The site on this DUF2262 domain-containing protein poses a mixed chemical problem. Acidic side chains are scattered over its strands and loops, with hydrophobic residues among them, so a binder has to cover nonpolar surface without leaving carboxylates cut off from water and short of partners. The binder here is a nanobody. All structures and binding effects below are computed estimates, and none has been checked by experiment.

Target sequence: MNFDESLQQYTYEHEGVTFVWDEEPDCDFIDKVELLSKNYQENLNRIINFMLADLKEMYGEVSEEDVKNKLGKPIIDYNQGIVSYCEQTFDDWHLFEFEFLDDQFETLKCFSVNG

Starting nanobody: QVQLVESGGGLVQAGGSLRLSCAASGFLSKFYREGWYRQAPGKQRELVAAIASSGITTYGDSVKGRFTISRGNAKNTVYLQMNSLSVEDTAVYYCARKDLFASSRGSFSWQAYWGQGTQVTVSS

Folding the sequences together gives this model.
Amino acid sequence: MNFDESLQQYTYEHEGVTFVWDEEPDCDFIDKVELLSKNYQENLNRIINFMLADLKEMYGEVSEEDVKNKLGKPIIDYNQGIVSYCEQTFDDWHLFEFEFLDDQFETLKCFSVNG
Amino acid sequence: QVQLVESGGGLVQAGGSLRLSCAASGFLSKFYREGWYRQAPGKQRELVAAIASSGITTYGDSVKGRFTISRGNAKNTVYLQMNSLSVEDTAVYYCARKDLFASSRGSFSWQAYWGQGTQVTVSS
């Protein structure tokens, strides 16, 4: 795990998900990364449904499959409970993010389109 | 501070092909989008093609199926293969790169960098 100077955070990549920390994580961070990565993938439909109405409002005709194909790789900051999408392909300039309150992504809030 | 150096522009007959290159140097973020924009006389600058650090690509509608964006083995050079060129592709082509940085408010923002542009002229 290395500190990334552009993000000013420690980073770790696991199976298409990038994890970030402001401070060097605990020695057991691999277990947490594996858990969160698994849970993200298993609950992706819930995550998509959470943001779908806002994406329809901004981009028009948008299906769940469109979101699944256009979100791109997530960046997860689990200390702050934020997921960010810097590689979304709905457009060329916005960042998407939302907050999550639990390791199962059951409680999601504050979806935003920043840019 | 990122610098982008374009090459490969020039004059080509309609139906022909060109390959543009963009070499990036300086402090490069691992989280980026890089690609090509073009501007024809009297027109607004438009996206041609982009590739993200993960390899995800996007294309403008007018170039889909004809143009291909790719990265070199070292991943600090991005190529645009332009096939089946027509006079409507005549423009200055700009390499552009957006690197992801931490914001002062604890989220992320893009920092954009642009090349000087290279002229592509397609004759009938």
């Amino acid at each position: 795990m290395n500190f990334d100077e552009s993000l000013q955070q420690y980073t770790y990549e696991h199976e298409g998900v990038t994890f970030v920390w402001d401070e060097e994580p605990d020695c057991d961070f691999i277990d947490k990364v594996e858990l969160l990565s698994k849970n993200y993938q298993e609950n992706l439909n819930r995550i998509i449904n959470f943001m779908l109405a806002d994406l329809k409002e901004m981009y028009g005709e948008v299906s769940e499959e469109d979101v699944k194909n256009k979100l791109g790789k997530p960046i997860i900051d689990y200390n702050q409970g934020i997921v960010s999408y810097c590689e979304q392909t709905f457009d060329d300039w916005h960042l998407f993010e939302f907050e999550f309150l639990d390791d199962q992504f059951e409680t999601l809030k504050c979806f935003s389109v920043n840019g | 501070q990122v610098q982008l150096v374009e090459s490969g522009g020039g004059l080509v007959q309609a139906g022909g092909s060109l390959r543009l290159s963009c070499a990036a140097s300086g402090f490069l973020s691992k989280f980026y989008r890089e690609g090509w924009y073009r501007q024809a006389p009297g027109k607004q600058r438009e996206l041609v093609a982009a590739i993200a650090s993960s390899g995800i690509t996007t294309y403008g509608d007018s170039v889909k199926g004809r143009f291909t964006i790719s990265r070199g083995n070292a991943k600090n050079t991005v190529y645009l293969q332009m096939n089946s060129l027509s006079v409507e592709d005549t423009a200055v082509y700009y390499c552009a790169r957006k690197d992801l940085f931490a914001s002062s408010r604890g989220s992320f923002s893009w920092q954009a960098y642009w090349g000087q542009g290279t002229q592509v002229t397609v004759s009938s």

Numbering runs sequentially along each chain and follows no antibody scheme. Mutations are always in the binder, and each design is built on and compared with the baseline, the best design so far.

## Design 1: K30Y, S54Y, F101Y

Placing a tyrosine in each CDR with K30Y, S54Y and F101Y is predicted to be damaging. Y30 gains contact with target N2 and D4, but Y54 only rests against target E87, where serine made hydrogen bonds. Y101 loosens its contact with target S6, and neighboring binder A102 loses its backbone bond to that residue. The lost bonds may outweigh the added surface.

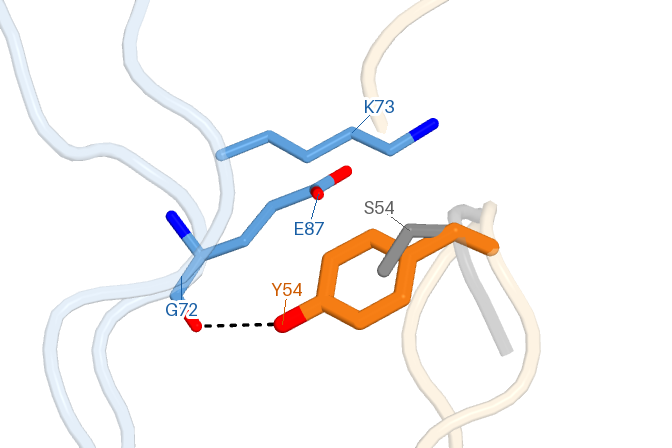
S54Y near target G72, K73 and E87, with the old side chain gray, the new one orange and target residues blue. Throughout, dashed lines are the polar contacts of just the one model drawn; the description keeps to bonds found in a majority of the models.

## Design 2: G106R, W110L

With G106R and W110L, the design ranks higher and becomes the baseline. R106 lies against target Q80, which glycine hardly reached. L110 keeps the tryptophan's contact with target L95 and exchanges C86 for H94, while binder A102 picks up target Q8. Either arginine's reach or leucine's fit could account for the gain.

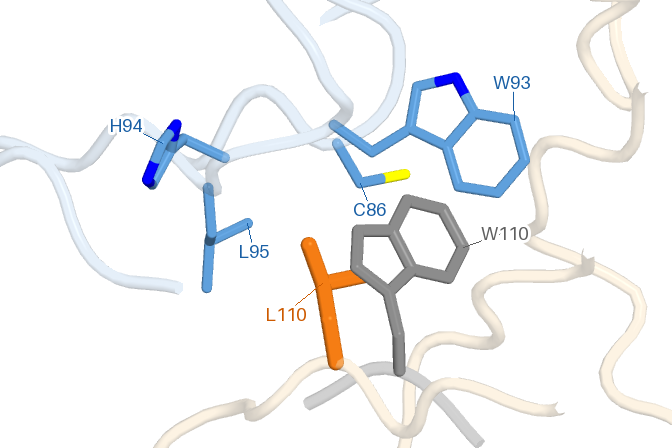
W110L beside target C86, W93, H94 and L95.

## Design 3: A52T

A52T is predicted to be tolerated, with no clear gain, and is not kept. Threonine sits against target E87 much as alanine does, without hydrogen bonding to it. Elsewhere, binder R33 gains a bond to the target C86 backbone and binder L47 meets target D92, while binder F108 leaves target S84.

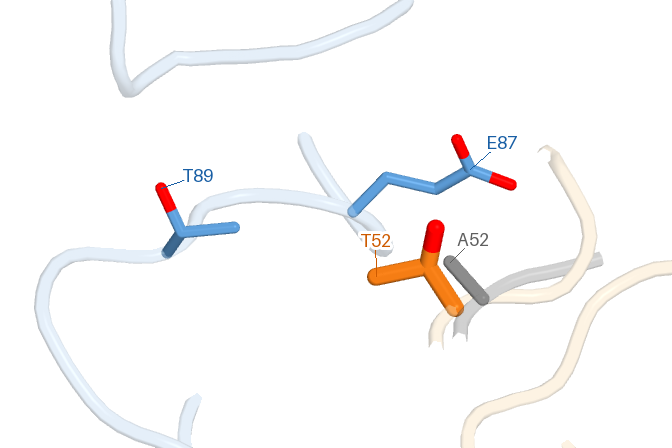
A52T with target E87 and T89.

## Design 4: R105S

Predicted affinity is about the same with R105S, so the baseline stands. Neither arginine nor serine holds a lasting contact with the target from this CDR3 position. That probably explains why a positive charge can be spared even against so acidic a partner.

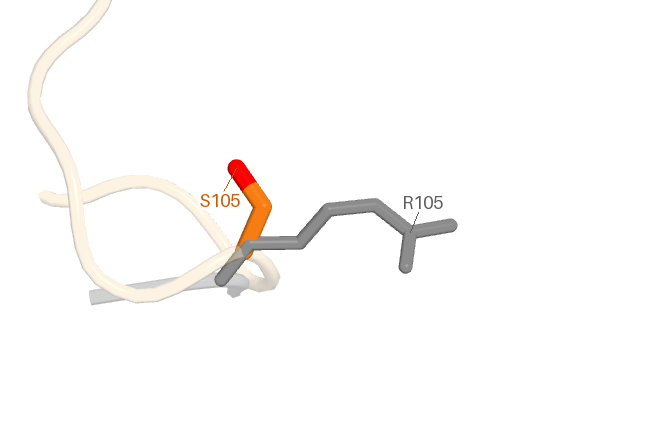
R105S, with no target residue near enough to be drawn.

## Design 5: F31V, Y32A

Shrinking adjacent CDR1 aromatics with F31V and Y32A gives a design that ranks far lower. No reliable bound arrangement emerges, so only the old contacts can be read. F31 covers target L7, T11, T18 and I75, whereas Y32 merely grazes target E87. Loss of the phenylalanine is the likelier cause, although Y32 could also help shape the loop.

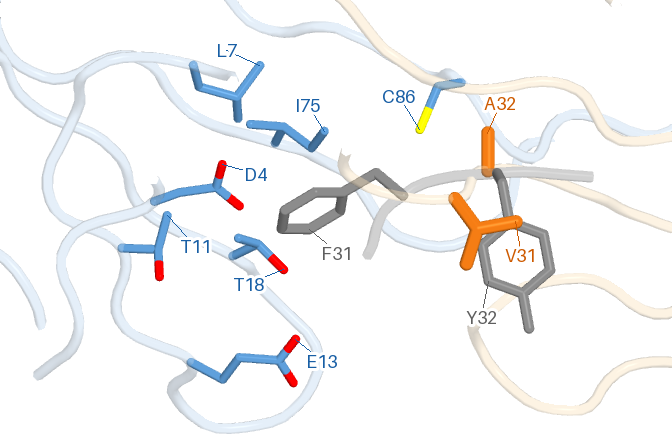
F31V and Y32A with target residues including L7, T11, T18 and I75.

## Design 6: S53D, L110S

The combination of S53D and L110S is expected to be a much weaker binder. In CDR2, a hydrogen bond to target E87 gives way to a carboxylate close to that same acid. In CDR3, serine gives up leucine's packing with target H94 and L95 and only brushes G115. Charge repulsion and lost hydrophobic burial may both contribute.

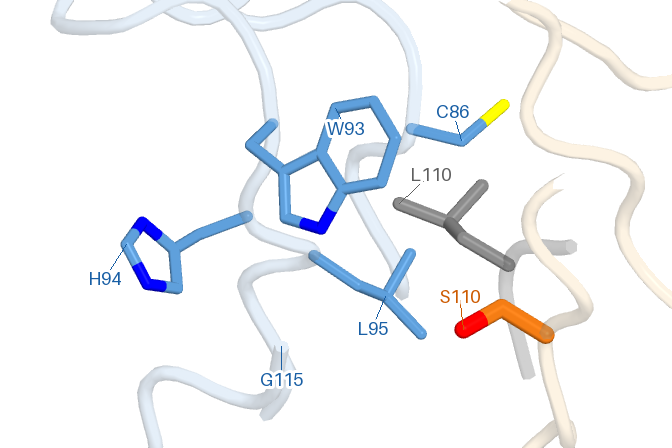
L110S among target C86, W93, H94, L95 and G115.

## Design 7: S53E

S53E comes out level in the prediction and is not carried forward. Like aspartate, glutamate puts negative charge near target E87, but it also forms a salt bridge with target K73 and bonds to E87 through its backbone. The longer side chain seems to offset the repulsion by reaching a positive partner.

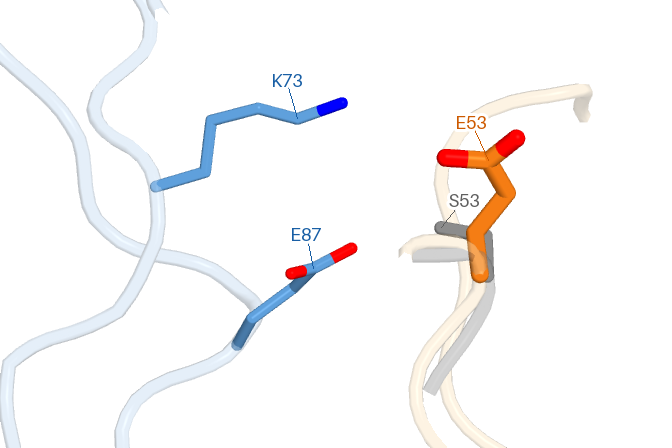
S53E with target K73 and E87.

## Design 8: R33T, E34W, A96Y

Together, R33T, E34W and A96Y are predicted to be tolerated, leaving the baseline in place. T33 loses arginine's hydrogen bond to the target Q88 backbone. Position 34 has no persistent target contact either way, and Y96 touches target W93 as alanine did. The contacts do not explain why the lost bond costs so little.

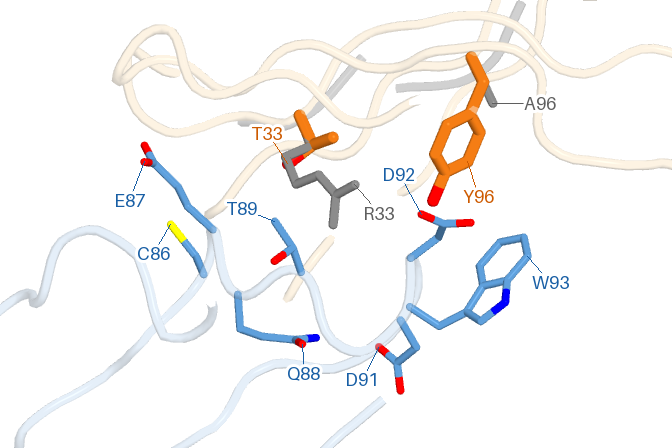
R33T and A96Y near target residues including C86, Q88, D92 and W93.

## Design 9: F27Y, Y32W, R106I

Predicted affinity is lower with F27Y, Y32W and R106I. Y27 bonds to the target E5 backbone but gives up contact with target S6, and W32 skims target E87 just as tyrosine did. I106 still meets target Q80. Removing a positive charge close to an acidic surface may matter, but the contacts show no clear cause.

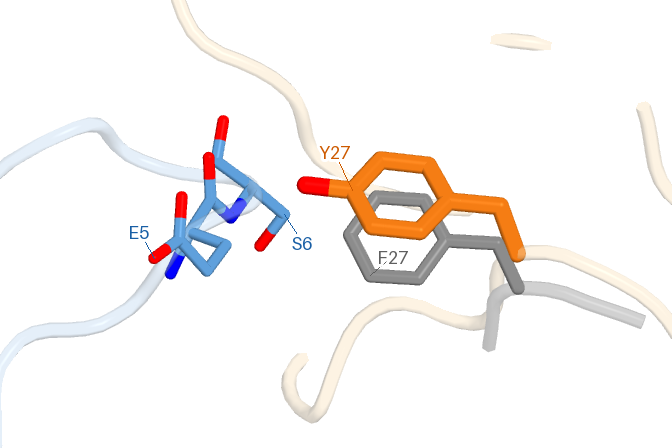
F27Y beside target E5 and S6.

## Design 10: F31L, T58F

F31L with T58F comes out far behind in the prediction. The complex cannot be modeled with confidence. In the baseline, F31 spans the patch around target L7 and I75, and T58 touches target T89. Both designs that replace F31 with an aliphatic residue fare very poorly, suggesting that the ring matters, though a bulky F58 could be disruptive in itself.

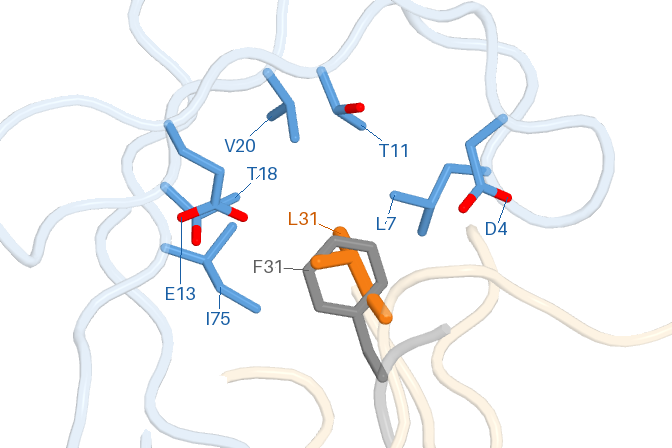
F31L with target residues including L7, T11, T18, V20 and I75.

## Design 11: S54T, L100M, R106H

The design carrying S54T, L100M and R106H ranks lower. M100 adds target I75 to leucine's contacts, and H106 hydrogen bonds to target Q80. T54, however, leans on target K73 and E87 without serine's hydrogen bonds. As with Y54, keeping a hydroxyl does not preserve those bonds, so serine's small size may be important, although neither design isolates it.

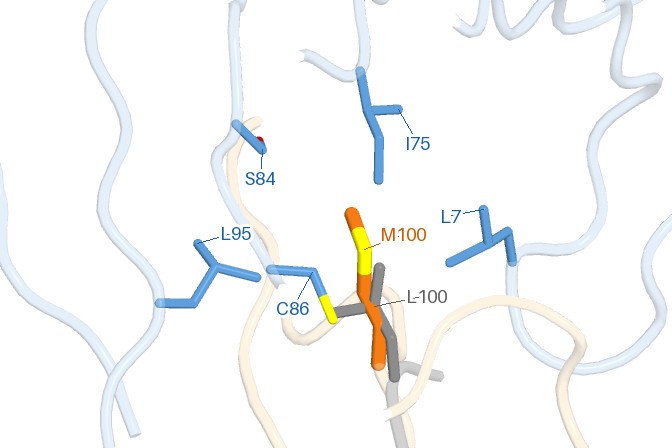
L100M among target L7, I75, S84, C86 and L95.

## Design 12: K98F

K98F leaves predicted affinity essentially unchanged and is not adopted. Near the start of CDR3, phenylalanine keeps lysine's contact with target W93 and adds D92, while binder S29 and T58 lose contacts with target S6 and T89, respectively. Nonpolar surface against W93, which either side chain supplies, may count for more here than charge.

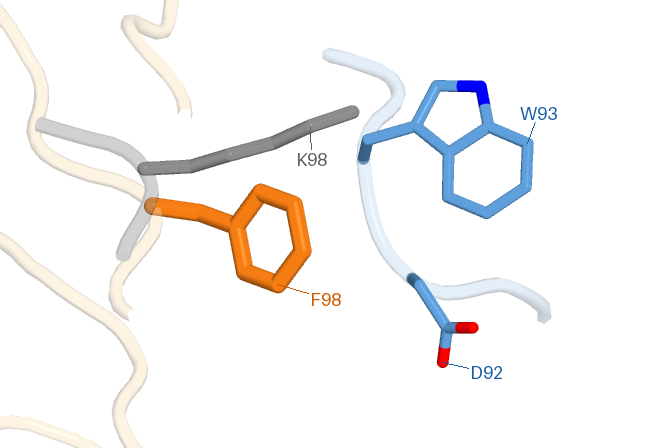
K98F next to target D92 and W93.

## Design 13: A52Y, S53K

The CDR2 mutations A52Y and S53K are predicted to be damaging. Y52 extends across target E87 and T89, and K53 forms a salt bridge with target E13 in place of serine's hydrogen bond to E87. Binder R33 also gains bonds to the target backbone. The added contacts do not explain the decline; crowding or the lost E87 bond might.

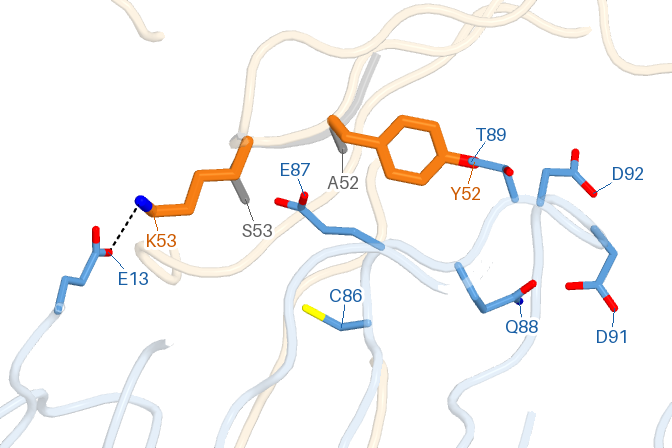
A52Y and S53K with target residues including E13, E87 and T89.

## Design 14: S54N, F108S

With S54N and F108S, predicted affinity is much lower. The nanobody finds no dependable placement on the target. The mutations remove the serine that bonds to target E87 and the CDR3 ring that lies on target L7 and S84, so separate parts of the interface may be weakened at once.

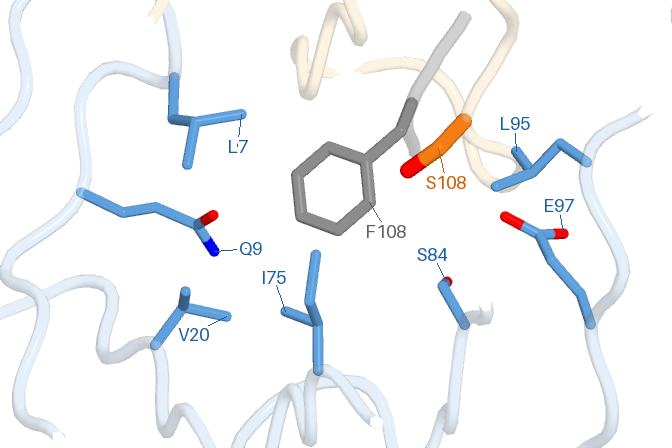
F108S with target residues including L7, I75, S84 and L95.

## Design 15: L110F

L110F ranks alongside the baseline, and leucine stays. The ring contacts target C86 and W93 instead of H94 and L95, and binder L100 also loses touch with target L95. Position 110 appears to accept different hydrophobic side chains, each using a different part of the surface.

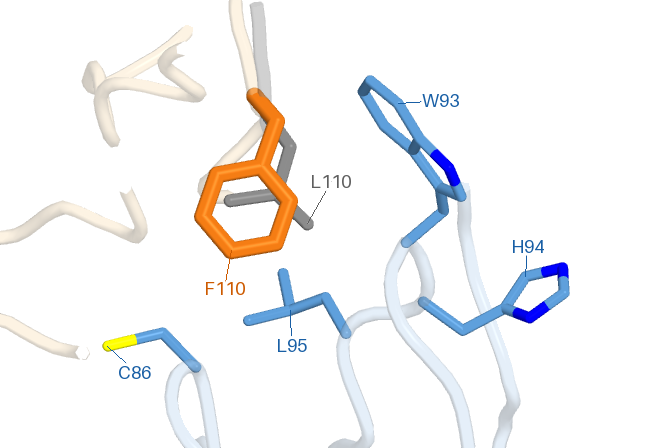
L110F beside target C86, W93, H94 and L95.

## Design 16: A102Q, R105S, F108Y

The CDR3 set A102Q, R105S and F108Y is predicted to be advantageous and becomes the baseline. Where F108 lay on target L7 and S84, Y108 hydrogen bonds to target Q9 and D77, contacts I82 and L95, and bonds through its backbone to E97 and N114. Q102 trades alanine's contacts with target S6, L7 and Q8 for a bond to Q9, and binder S107 gains one to target E97.

The loop appears to settle into a new polar network. S105 only grazes target Q80 and was neutral alone, which points to the other mutations without separating them.

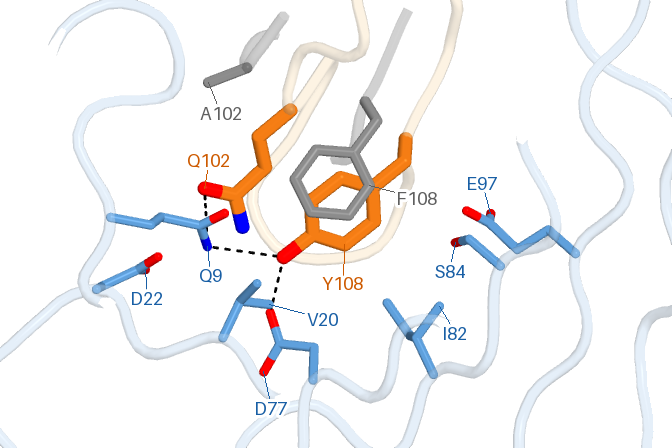
F108Y and A102Q with target residues including Q9, D77, I82 and E97.

## Design 17: Y108S

Y108S alone is expected to give a far weaker binder. No trustworthy complex is obtained. Serine keeps a hydroxyl but presumably cannot carry it out to target Q9 and D77 or cover target I82. This single mutation shows how heavily the modeled interface depends on the side chain at 108.

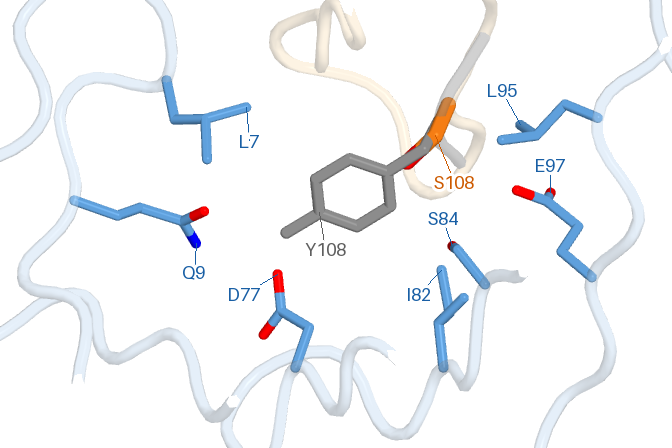
Y108S with target residues including Q9, D77, I82 and L95.

## Design 18: A52T

On the present baseline, A52T comes out ahead in the prediction and is kept. Threonine retains alanine's contact with target E87 and now hydrogen bonds to it, which it did not do in design 3. Binder I56 and L100 gain contacts with target T89 and L95, respectively. The remodeled CDR3 may have shifted the nanobody enough to bring the hydroxyl into use.

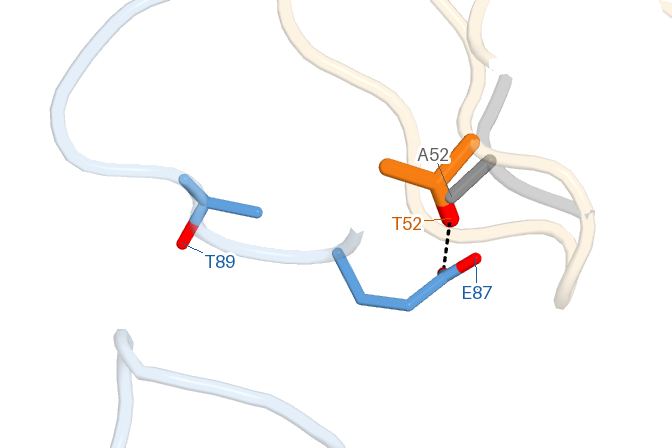
A52T beside target E87 and T89.

## Design 19: K30E, Y108F

K30E with Y108F ranks lower, and the baseline holds. E30 preserves lysine's hydrogen bonds with target D4 and T11 but brings like charge close to D4. F108 keeps its backbone bonds and lies on target L7, V20, I82 and L95, yet loses the bonds to Q9 and D77. Binder Q102 also lets go of target Q9. Repulsion, the missing hydroxyl or both could be responsible.

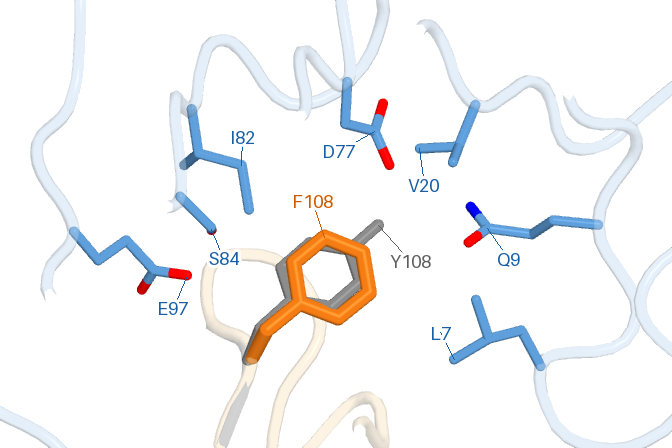
Y108F with target residues including L7, Q9, V20, D77 and I82.

## The resulting nanobody

The best overall is design 18, which carries A52T, A102Q, R105S, G106R, F108Y and W110L. It ranks far higher than the starting nanobody, and its interface is predicted with confidence.

Final sequence: QVQLVESGGGLVQAGGSLRLSCAASGFLSKFYREGWYRQAPGKQRELVAAITSSGITTYGDSVKGRFTISRGNAKNTVYLQMNSLSVEDTAVYYCARKDLFQSSSRSYSLQAYWGQGTQVTVSS

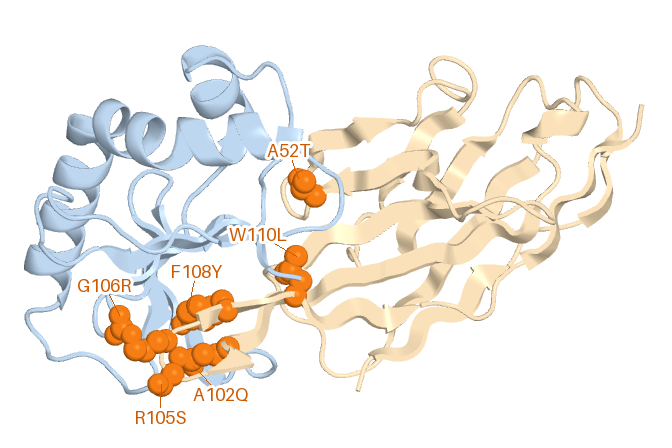
The whole final complex, with the target pale blue, the binder pale orange and side chains that differ from the start as orange spheres.

## What this target wants

The predictions favor aromatic anchors surrounded by hydrogen bond donors. The best-supported anchor is tyrosine at binder 108, whose ring covers target I82 while its hydroxyl reaches Q9 and D77, with binder Q102 also bonding to target Q9. Phenylalanine at binder 31, over target L7, T11, T18 and I75, is a likely second anchor, though it is never mutated alone.

In CDR2, the favored residues are small and hydroxyl-bearing, with T52, S53 and S54 gathered around target E87. Hydrophobic side chains at binder 100 and 110 cover the region around target L95. In the final model, binder R33 and Y37 also engage the target loop around D92, and binder R106 forms a salt bridge with target E99. Binder positions 98 and 105 appear more permissive.

The predictions argue against shrinking the rings at 31 and 108 or enlarging serine 54. They also disfavor designs with a small polar residue at 110 or an acid placed near target D4 or E87 without a compensating partner. Apart from position 108, these warnings rest on combined mutations. A neutral mutation can be worth revisiting once another loop has changed, as the two predictions for A52T show.